Side-chain variants of a minibinder against a PKD domain-containing protein

The starting design was a 76-residue minibinder that laid its first strand alongside a strand of its target, a PKD domain-containing protein from Actinomycetes. Every structure and outcome described here came from computational prediction, not from measurement.

Target sequence: MTREDFASMPVMPLVASAGPPEGWLPAHMVNVLYAESEPQTMDMTLLDTPVQVRATPVLYDWDLGDGNTISTTDPGEPYPSEAVSSTYRYEGWYDVTLTTTFSGQFSVAGGPWQDIDGTIEVTSEPIPIYSKSLESRLVNPDVPVDEDEDPWVPERTAETEGRKDPDATHREV

Starting binder sequence: GKLKWRFWIYSLYGWHPLYIPEDDLNISSDEILDVEQKVKDYDGNEVTLKVKVKRLSKHKVRIYLEQTDKYFEFDI

Predicted starting complex, target first:
């Protein structure tokens, strides 16, 4: 099986998770990143011969939307794990994307698995997350909180897009 | 009514505002304040958020989340 055959395989993006399920977190608080890590096995025919192809995740590349990136072989774990994590410096909307690199193996007619030269990169749909500047504050419980004046997760507009981090780095974890 | 501090706490139940009366934080650095607050989990069920609060200084508190043993620090 050639690199070109492998590159044409319908490998699906991994389901990735970033931050809390609510879709927001305070700025400077840990943003937890994790993804599926299971291989994908597919059936095909090459030159009239049945072939099984297996795509195995080997590298996880996270783009945090603020200029920061992370490259790792660790698929991460859900909160309270911080094995793969980041922080946002500024308030605003960011997109987190995962690009997964897959290696390939194939089996001809039920024979032994063989390595395929080359890799496939597949990029997830973006995960929108809002970084919110929060401060502790002294409140009067007799005065209702005005959720409309200080909304939890504002609509995503050009005005609510997050700033790029001027100190953004690439990290290998 | 009496003023309360509002702190945003992240737990396995999600993000919730935690309210602590201002006078309840009048503790020494040796003391621990236990706070419980009814909140809703991700399924909408009522659960109890439990924390321990230490006053680190005149202007700083630390809030330990019993659920995860993580803590958050806040200015006051």
């Amino acid at each position: 099986m050639t690199r070109e055959d492998f590159a044409s395989m319908p490998v699906m993006p991994l389901v990735a998770s970033a931050g809390p399920p609510e879709g927001w977190l305070p700025a400077h608080m840990v943003n937890v990143l994790y993804a599926e890590s299971e291989p994908q096995t597919m059936d095909m025919t090459l030159l009239d011969t049945p072939v099984q192809v297996r795509a195995t995740p080997v590298l996880y590349d996270w783009d945090l939307g603020d200029g920061n990136t992370i490259s790792t072989t660790d698929p991460g774990e859900p909160y309270p794990s911080e094995a793969v994590s980041s922080t946002y410096r500024y308030e605003g909307w960011y997109d987190v994307t995962l690009t997964t690199t897959f290696s390939g193996q194939f089996s001809v007619a039920g024979g032994p698995w063989q390595d395929i030269d080359g890799t496939i990169e597949v990029t997830s749909e973006p995960i929108p997350i809002y970084s919110k500047s929060l401060e502790s504050r002294l409140v009067n419980p007799d005065v209702p909180v005005d959720e409309d004046e200080d909304p939890w997760v504002p609509e995503r507009t050009a005005e609510t897009e997050g700033r790029k981090d001027p100190d953004a780095t690439h990290r290998e974890v | 009514g009496k003023l309360k501090w509002r702190f945003w706490i992240y737990s396995l139940y999600g993000w919730h505002p935690l309210y602590i009366p201002e006078d309840d934080l009048n503790i020494s650095s040796d003391e621990i304040l236990d706070v419980e607050q009814k909140v809703k989990d991700y399924d909408g069920n009522e659960v109890t958020l439990k924390v321990k609060v230490k006053r680190l200084s005149k202007h700083k508190v630390r809030i330990y989340l019993e659920q995860t043993d993580k803590y958050f620090e806040f200015d006051i």

Binder Lys4 and Arg6 paired with target Val139 and Arg137 through backbone hydrogen bonds. Elsewhere, binder Trp15 and Tyr42 lay against the target segment from Pro20 to Met29, while binder Tyr10, Leu12 and Lys70 met the target loop around Tyr79. This design was the first reference, and a variant replaced the reference only when it was predicted to bind better.

The W5D mutation put aspartate in the binder's first strand, where Trp5 had rested against target Ser136, Arg137 and Leu138. It was expected to reduce affinity. The variant could not be placed reliably on the target, probably because a small, charged side chain could not cover the surface beneath the indole ring.

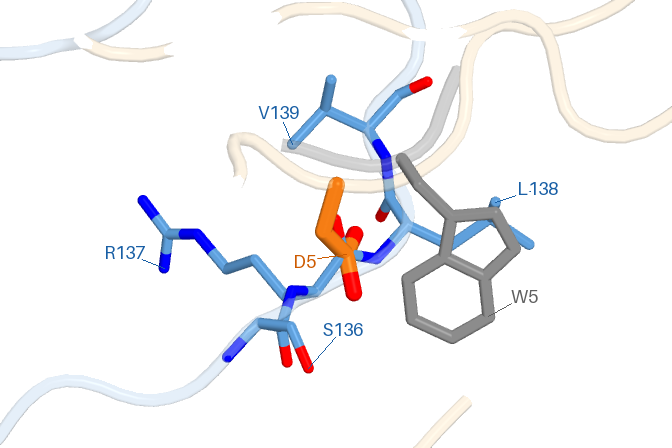
W5D is laid onto the earlier design's pose, with the old side chain in gray, the new one in orange and target Ser136, Arg137, Leu138 and Val139 in blue. Here and below, any dashes link polar atoms that lie close in one sampled model; the discussion ignores those that don't recur across predictions.

Binder Leu3, in a loop just before that strand, touched target Leu138 and Asn140. Replacing it with tyrosine, L3Y, was expected to enhance affinity, and this variant became the reference. Tyr3 kept both contacts and added target Val139. Elsewhere, binder Tyr10 reached target Val30 and binder Thr68 reached target Tyr79, while binder Phe72 left target Met29. A side chain with a polar group may have suited the neighborhood of Asn140 better than leucine did.

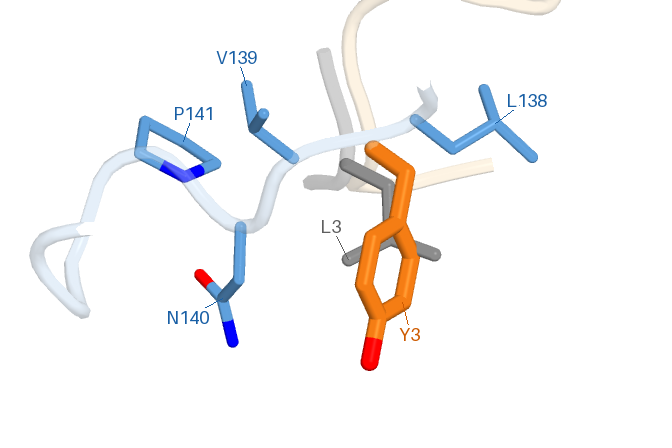
L3Y is shown with target Leu138, Val139, Asn140 and Pro141.

W5Y substituted a smaller aromatic ring for the binder tryptophan that spanned target Ser136 to Leu138. Affinity was expected to stay about the same, so Trp5 was retained. Tyr5 touched only Leu138, and the backbone of binder Asp75 lost its hydrogen bond to target Ser136, but binder Arg6 no longer lay near the like charge of target Arg137. Set beside the aspartate result, this suggested that an aromatic ring over Leu138 was sufficient.

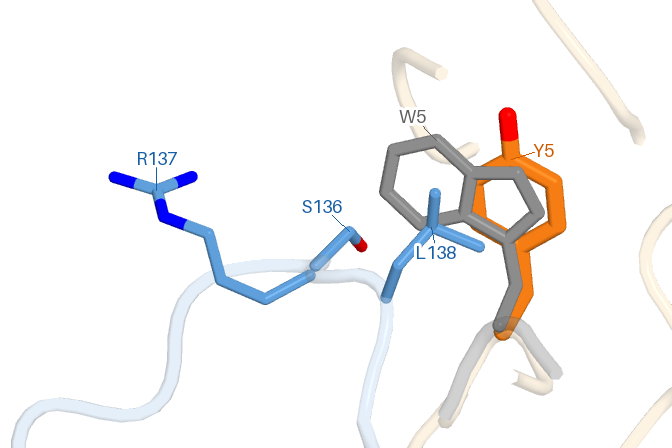
W5Y is shown with target Ser136, Arg137 and Leu138.

The binder's own Glu22, a loop residue, also leaned on target Leu138. The E22F variant was expected to have reduced affinity. Phe22 still met Leu138, but the contacts of binder Tyr10 with target Val30 and binder Thr68 with target Tyr79 disappeared. Phenylalanine is ordinarily a good partner for leucine, and the local contacts did not explain the result.

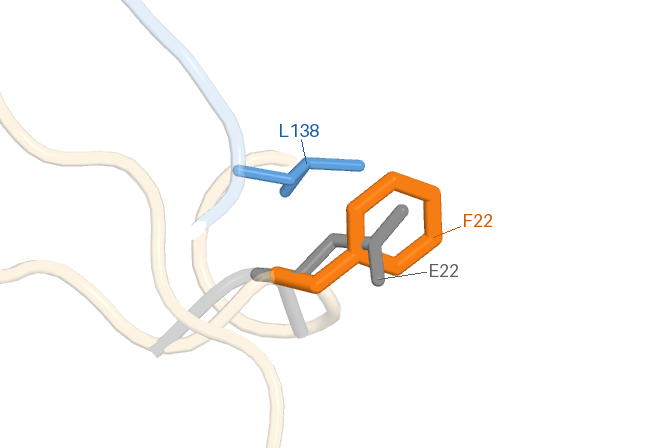
E22F is shown beside target Leu138.

Y10R changed a first-strand tyrosine that lay against target Pro20, Val30 and Tyr79 and hydrogen-bonded to Tyr79 through its backbone. The mutation was expected to enhance affinity and was carried forward, making L3Y+Y10R the reference. Arg10 retained only the packing against Tyr79, which binder Thr68 ceased to touch. The gain may have come from the kind of contact, since a guanidinium group can interact favorably with an aromatic ring, and its positive charge could suit this acidic target.

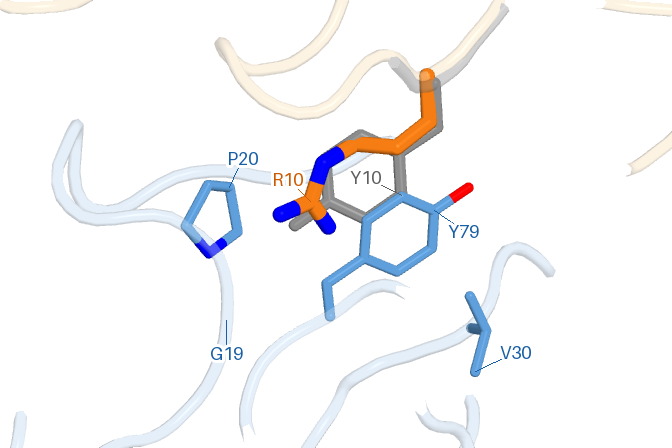
Y10R is shown with target Gly19, Pro20, Val30 and Tyr79.

In the adjoining binder loop, Ser11 only grazed target Tyr79. Lengthening it to lysine, S11K, was expected to reduce affinity sharply. Lys11 made no closer contact, while binder Leu12 lost target Tyr79 and Pro80, and binder Thr68 also lost Pro80. The small serine may have supported a loop shape that positioned these neighbors.

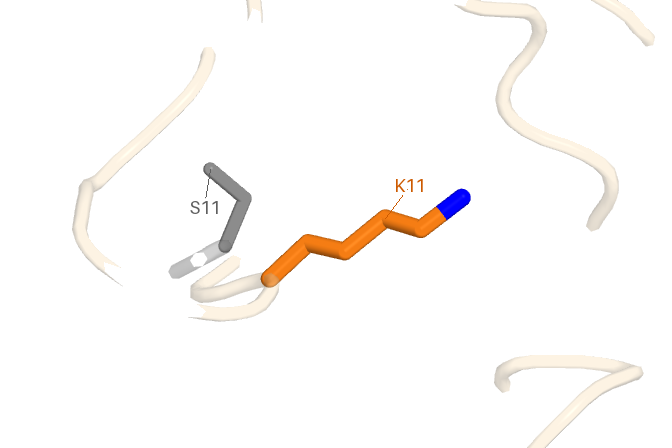
S11K is shown with no target residue near enough to be drawn.

Binder Lys70, in the sixth strand, lay along target Tyr79, Pro80 and Glu82, forming a hydrogen bond to the Pro80 backbone and a salt bridge with Glu82. K70V was expected to reduce affinity. Val70 merely brushed Tyr79 and Pro80, and both polar interactions vanished. Valine apparently lacked the reach and the charged tip that suited lysine to this loop.

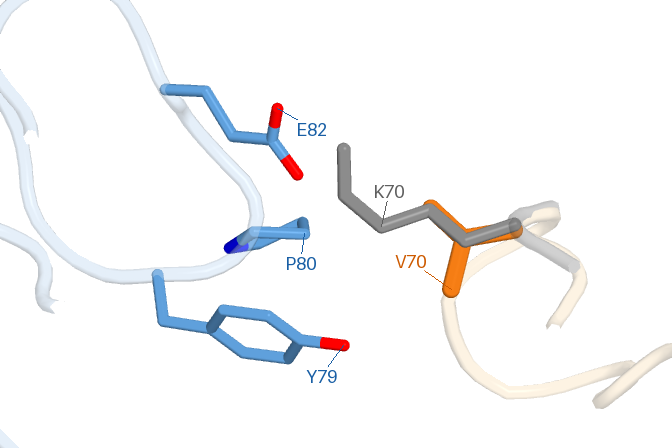
K70V is shown with target Tyr79, Pro80 and Glu82.

K60T altered a lysine in the binder's fifth strand that had no consistent contact with the target. No appreciable change in affinity was expected, and the reference stood. Thr60 likewise stayed out of the interface, which probably explained the tolerance.

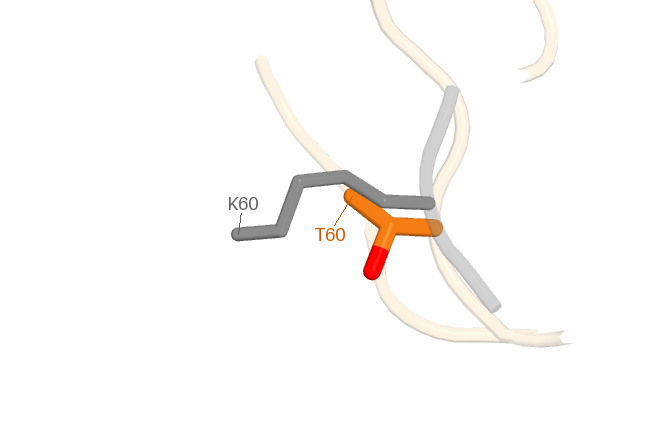
K60T is shown with no target residue within drawing distance.

With R10F, an aromatic ring returned to the position where binder Arg10 met target Tyr79. A large reduction in affinity was expected. Yet Phe10 touched both Pro20 and Tyr79 of the target, and binder Phe72 regained target Met29, so the contacts alone did not account for the loss. Phenylalanine has neither the charge of arginine nor the hydroxyl of tyrosine, which suggested that a polar tip mattered more here than added hydrophobic packing.

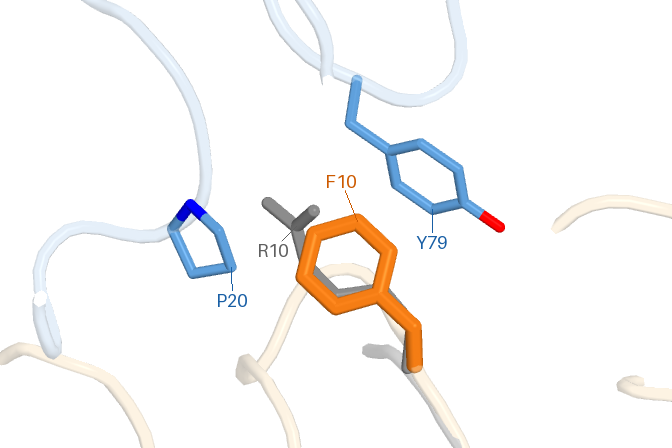
R10F is shown with target Pro20 and Tyr79.

Y3T shortened binder Tyr3, which in this reference rested on target Val139 and Asn140. The mutation was expected to leave affinity essentially unchanged, and Tyr3 stayed. Thr3 touched only Asn140, so the ring and its Val139 contact seemed dispensable. Threonine and tyrosine share a hydroxyl that leucine lacks, consistent with a preference for some polarity at this position.

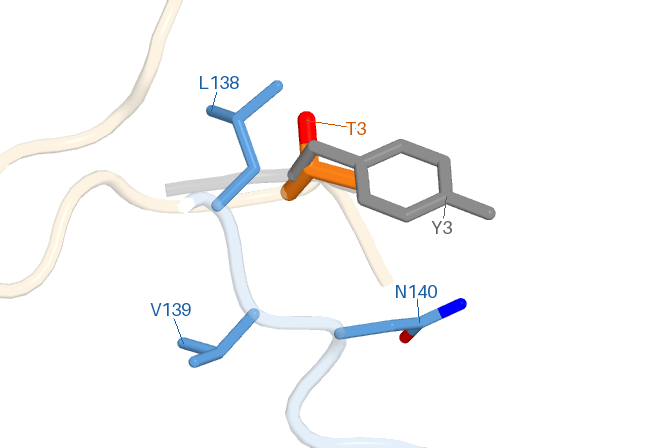
Y3T is shown with target Leu138, Val139 and Asn140.

From another binder loop, Tyr42 covered target Pro21 and Glu22 and hydrogen-bonded to that glutamate. Removing the side chain with Y42G was expected to reduce affinity. Gly42 had no lasting contact with the target. Loss of the packing and the hydrogen bond was the likely cause, perhaps compounded by a more flexible loop.

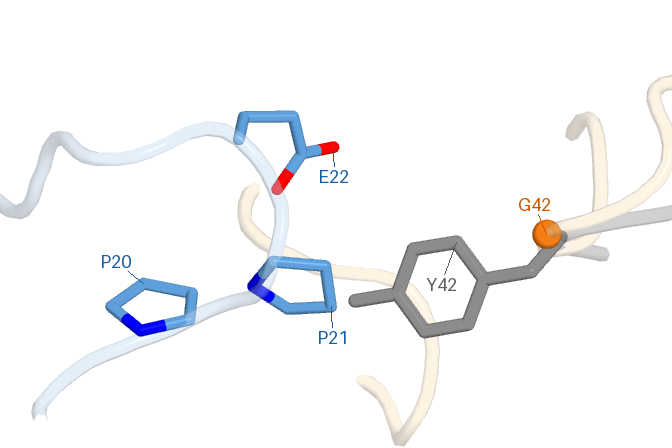
Y42G is shown with target Pro20, Pro21 and Glu22.

R10A trimmed binder Arg10, the partner of target Tyr79, to a methyl group. This was expected to reduce affinity greatly, and no dependable bound arrangement emerged. Taken together, the substitutions at this position implied a need for both length and a polar end, with alanine offering neither and arginine supplying them best.

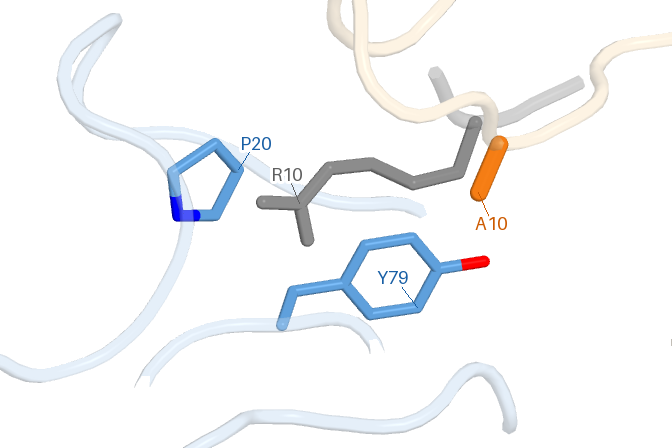
R10A is shown with target Pro20 and Tyr79.

Binder Phe72, in the sixth strand, made only glancing contact with target Tyr79. The F72Y variant was expected to bind about as well as the reference and was not adopted. Tyr72 hydrogen-bonded to Tyr79, and binder Arg6 gained a salt bridge with target Glu147. These interactions may only have repaid the cost of removing polar groups from water.

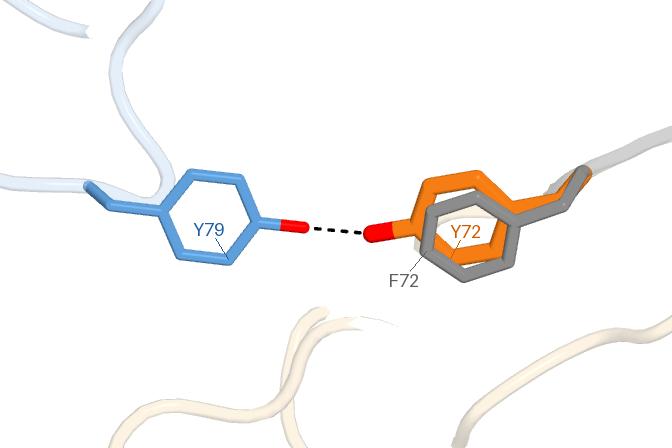
F72Y is shown beside target Tyr79.

W15V placed a much smaller side chain in the binder's second strand, where Trp15 lay against target Trp24, Leu25, Pro26 and Met29. Little effect on affinity was expected, and the reference was kept. Val15 preserved all but the Leu25 contact, while binder Arg10 reached target Pro20 and Met29, and binder Arg6 paired with target Glu147. A compact hydrophobic residue apparently sufficed, possibly helped by these adjustments.

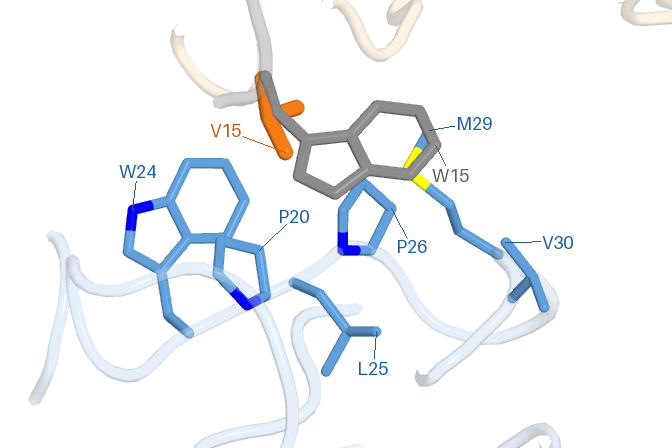
W15V is shown with target Pro20, Trp24, Leu25, Pro26, Met29 and Val30.

Thr68 sat in a binder loop against target Pro80. Enlarging it with T68F was expected to be roughly neutral for affinity, so threonine remained. Phe68 scarcely reached Pro80, and binder Leu12 lost its contact with that proline. A salt bridge from binder Arg6 to target Glu147 and a hydrogen bond from the binder Arg10 backbone to target Tyr79 may have offset the looser packing.

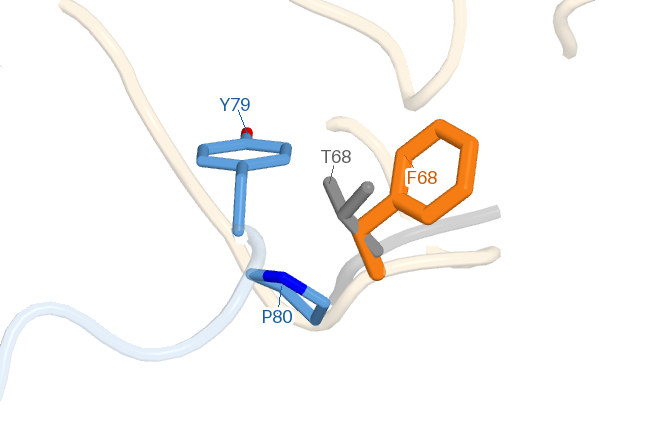
T68F is shown with target Tyr79 and Pro80.

W15Y exchanged indole for phenol where binder Trp15 met target Trp24, Leu25, Pro26 and Met29. It was expected to enhance affinity, and the variant became the reference. Tyr15 kept all those contacts, added target Pro20 and hydrogen-bonded to the backbone of target Val30. Binder Arg6 also gained a hydrogen bond to the backbone of target Glu135. Because valine had matched tryptophan, the advantage probably lay less in size than in a well-placed hydroxyl.

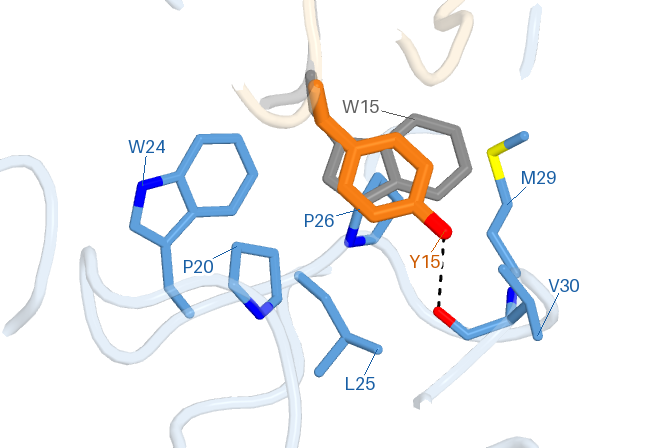
W15Y is shown with target Pro20, Trp24, Leu25, Pro26, Met29 and Val30.

The best design of the series was therefore L3Y+Y10R+W15Y. Its interface was modeled with confidence, and together its mutations were expected to enhance affinity greatly over the starting design.

Final binder sequence: GKYKWRFWIRSLYGYHPLYIPEDDLNISSDEILDVEQKVKDYDGNEVTLKVKVKRLSKHKVRIYLEQTDKYFEFDI

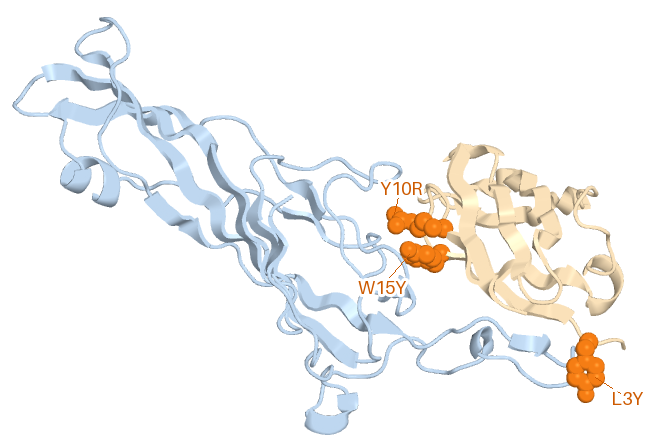
The whole final complex is shown with the target in pale blue, the binder in pale orange and the side chains of L3Y+Y10R+W15Y as orange spheres.

For this target, the predictions favored a binder that paired its first strand with target Arg137 and Val139 and covered target Leu138 with tryptophan or tyrosine at binder position 5. Tyrosine was preferred to leucine at position 3, with threonine serving about as well as tyrosine. At the target loop from Tyr79 to Glu82, they favored long, positively charged side chains at binder positions 10 and 70, with serine retained at 11. Along target Pro20 to Val30, they favored tyrosines at binder positions 15 and 42, each combining ring packing with a hydrogen bond.

The predictions disfavored aspartate at binder position 5, phenylalanine or alanine at 10, lysine at 11, phenylalanine at 22, glycine at 42 and valine at 70. The mutations at positions 60, 68 and 72 offered no expected benefit. Overall, side chains that joined packing to a polar end tended to fare better than added hydrophobic bulk.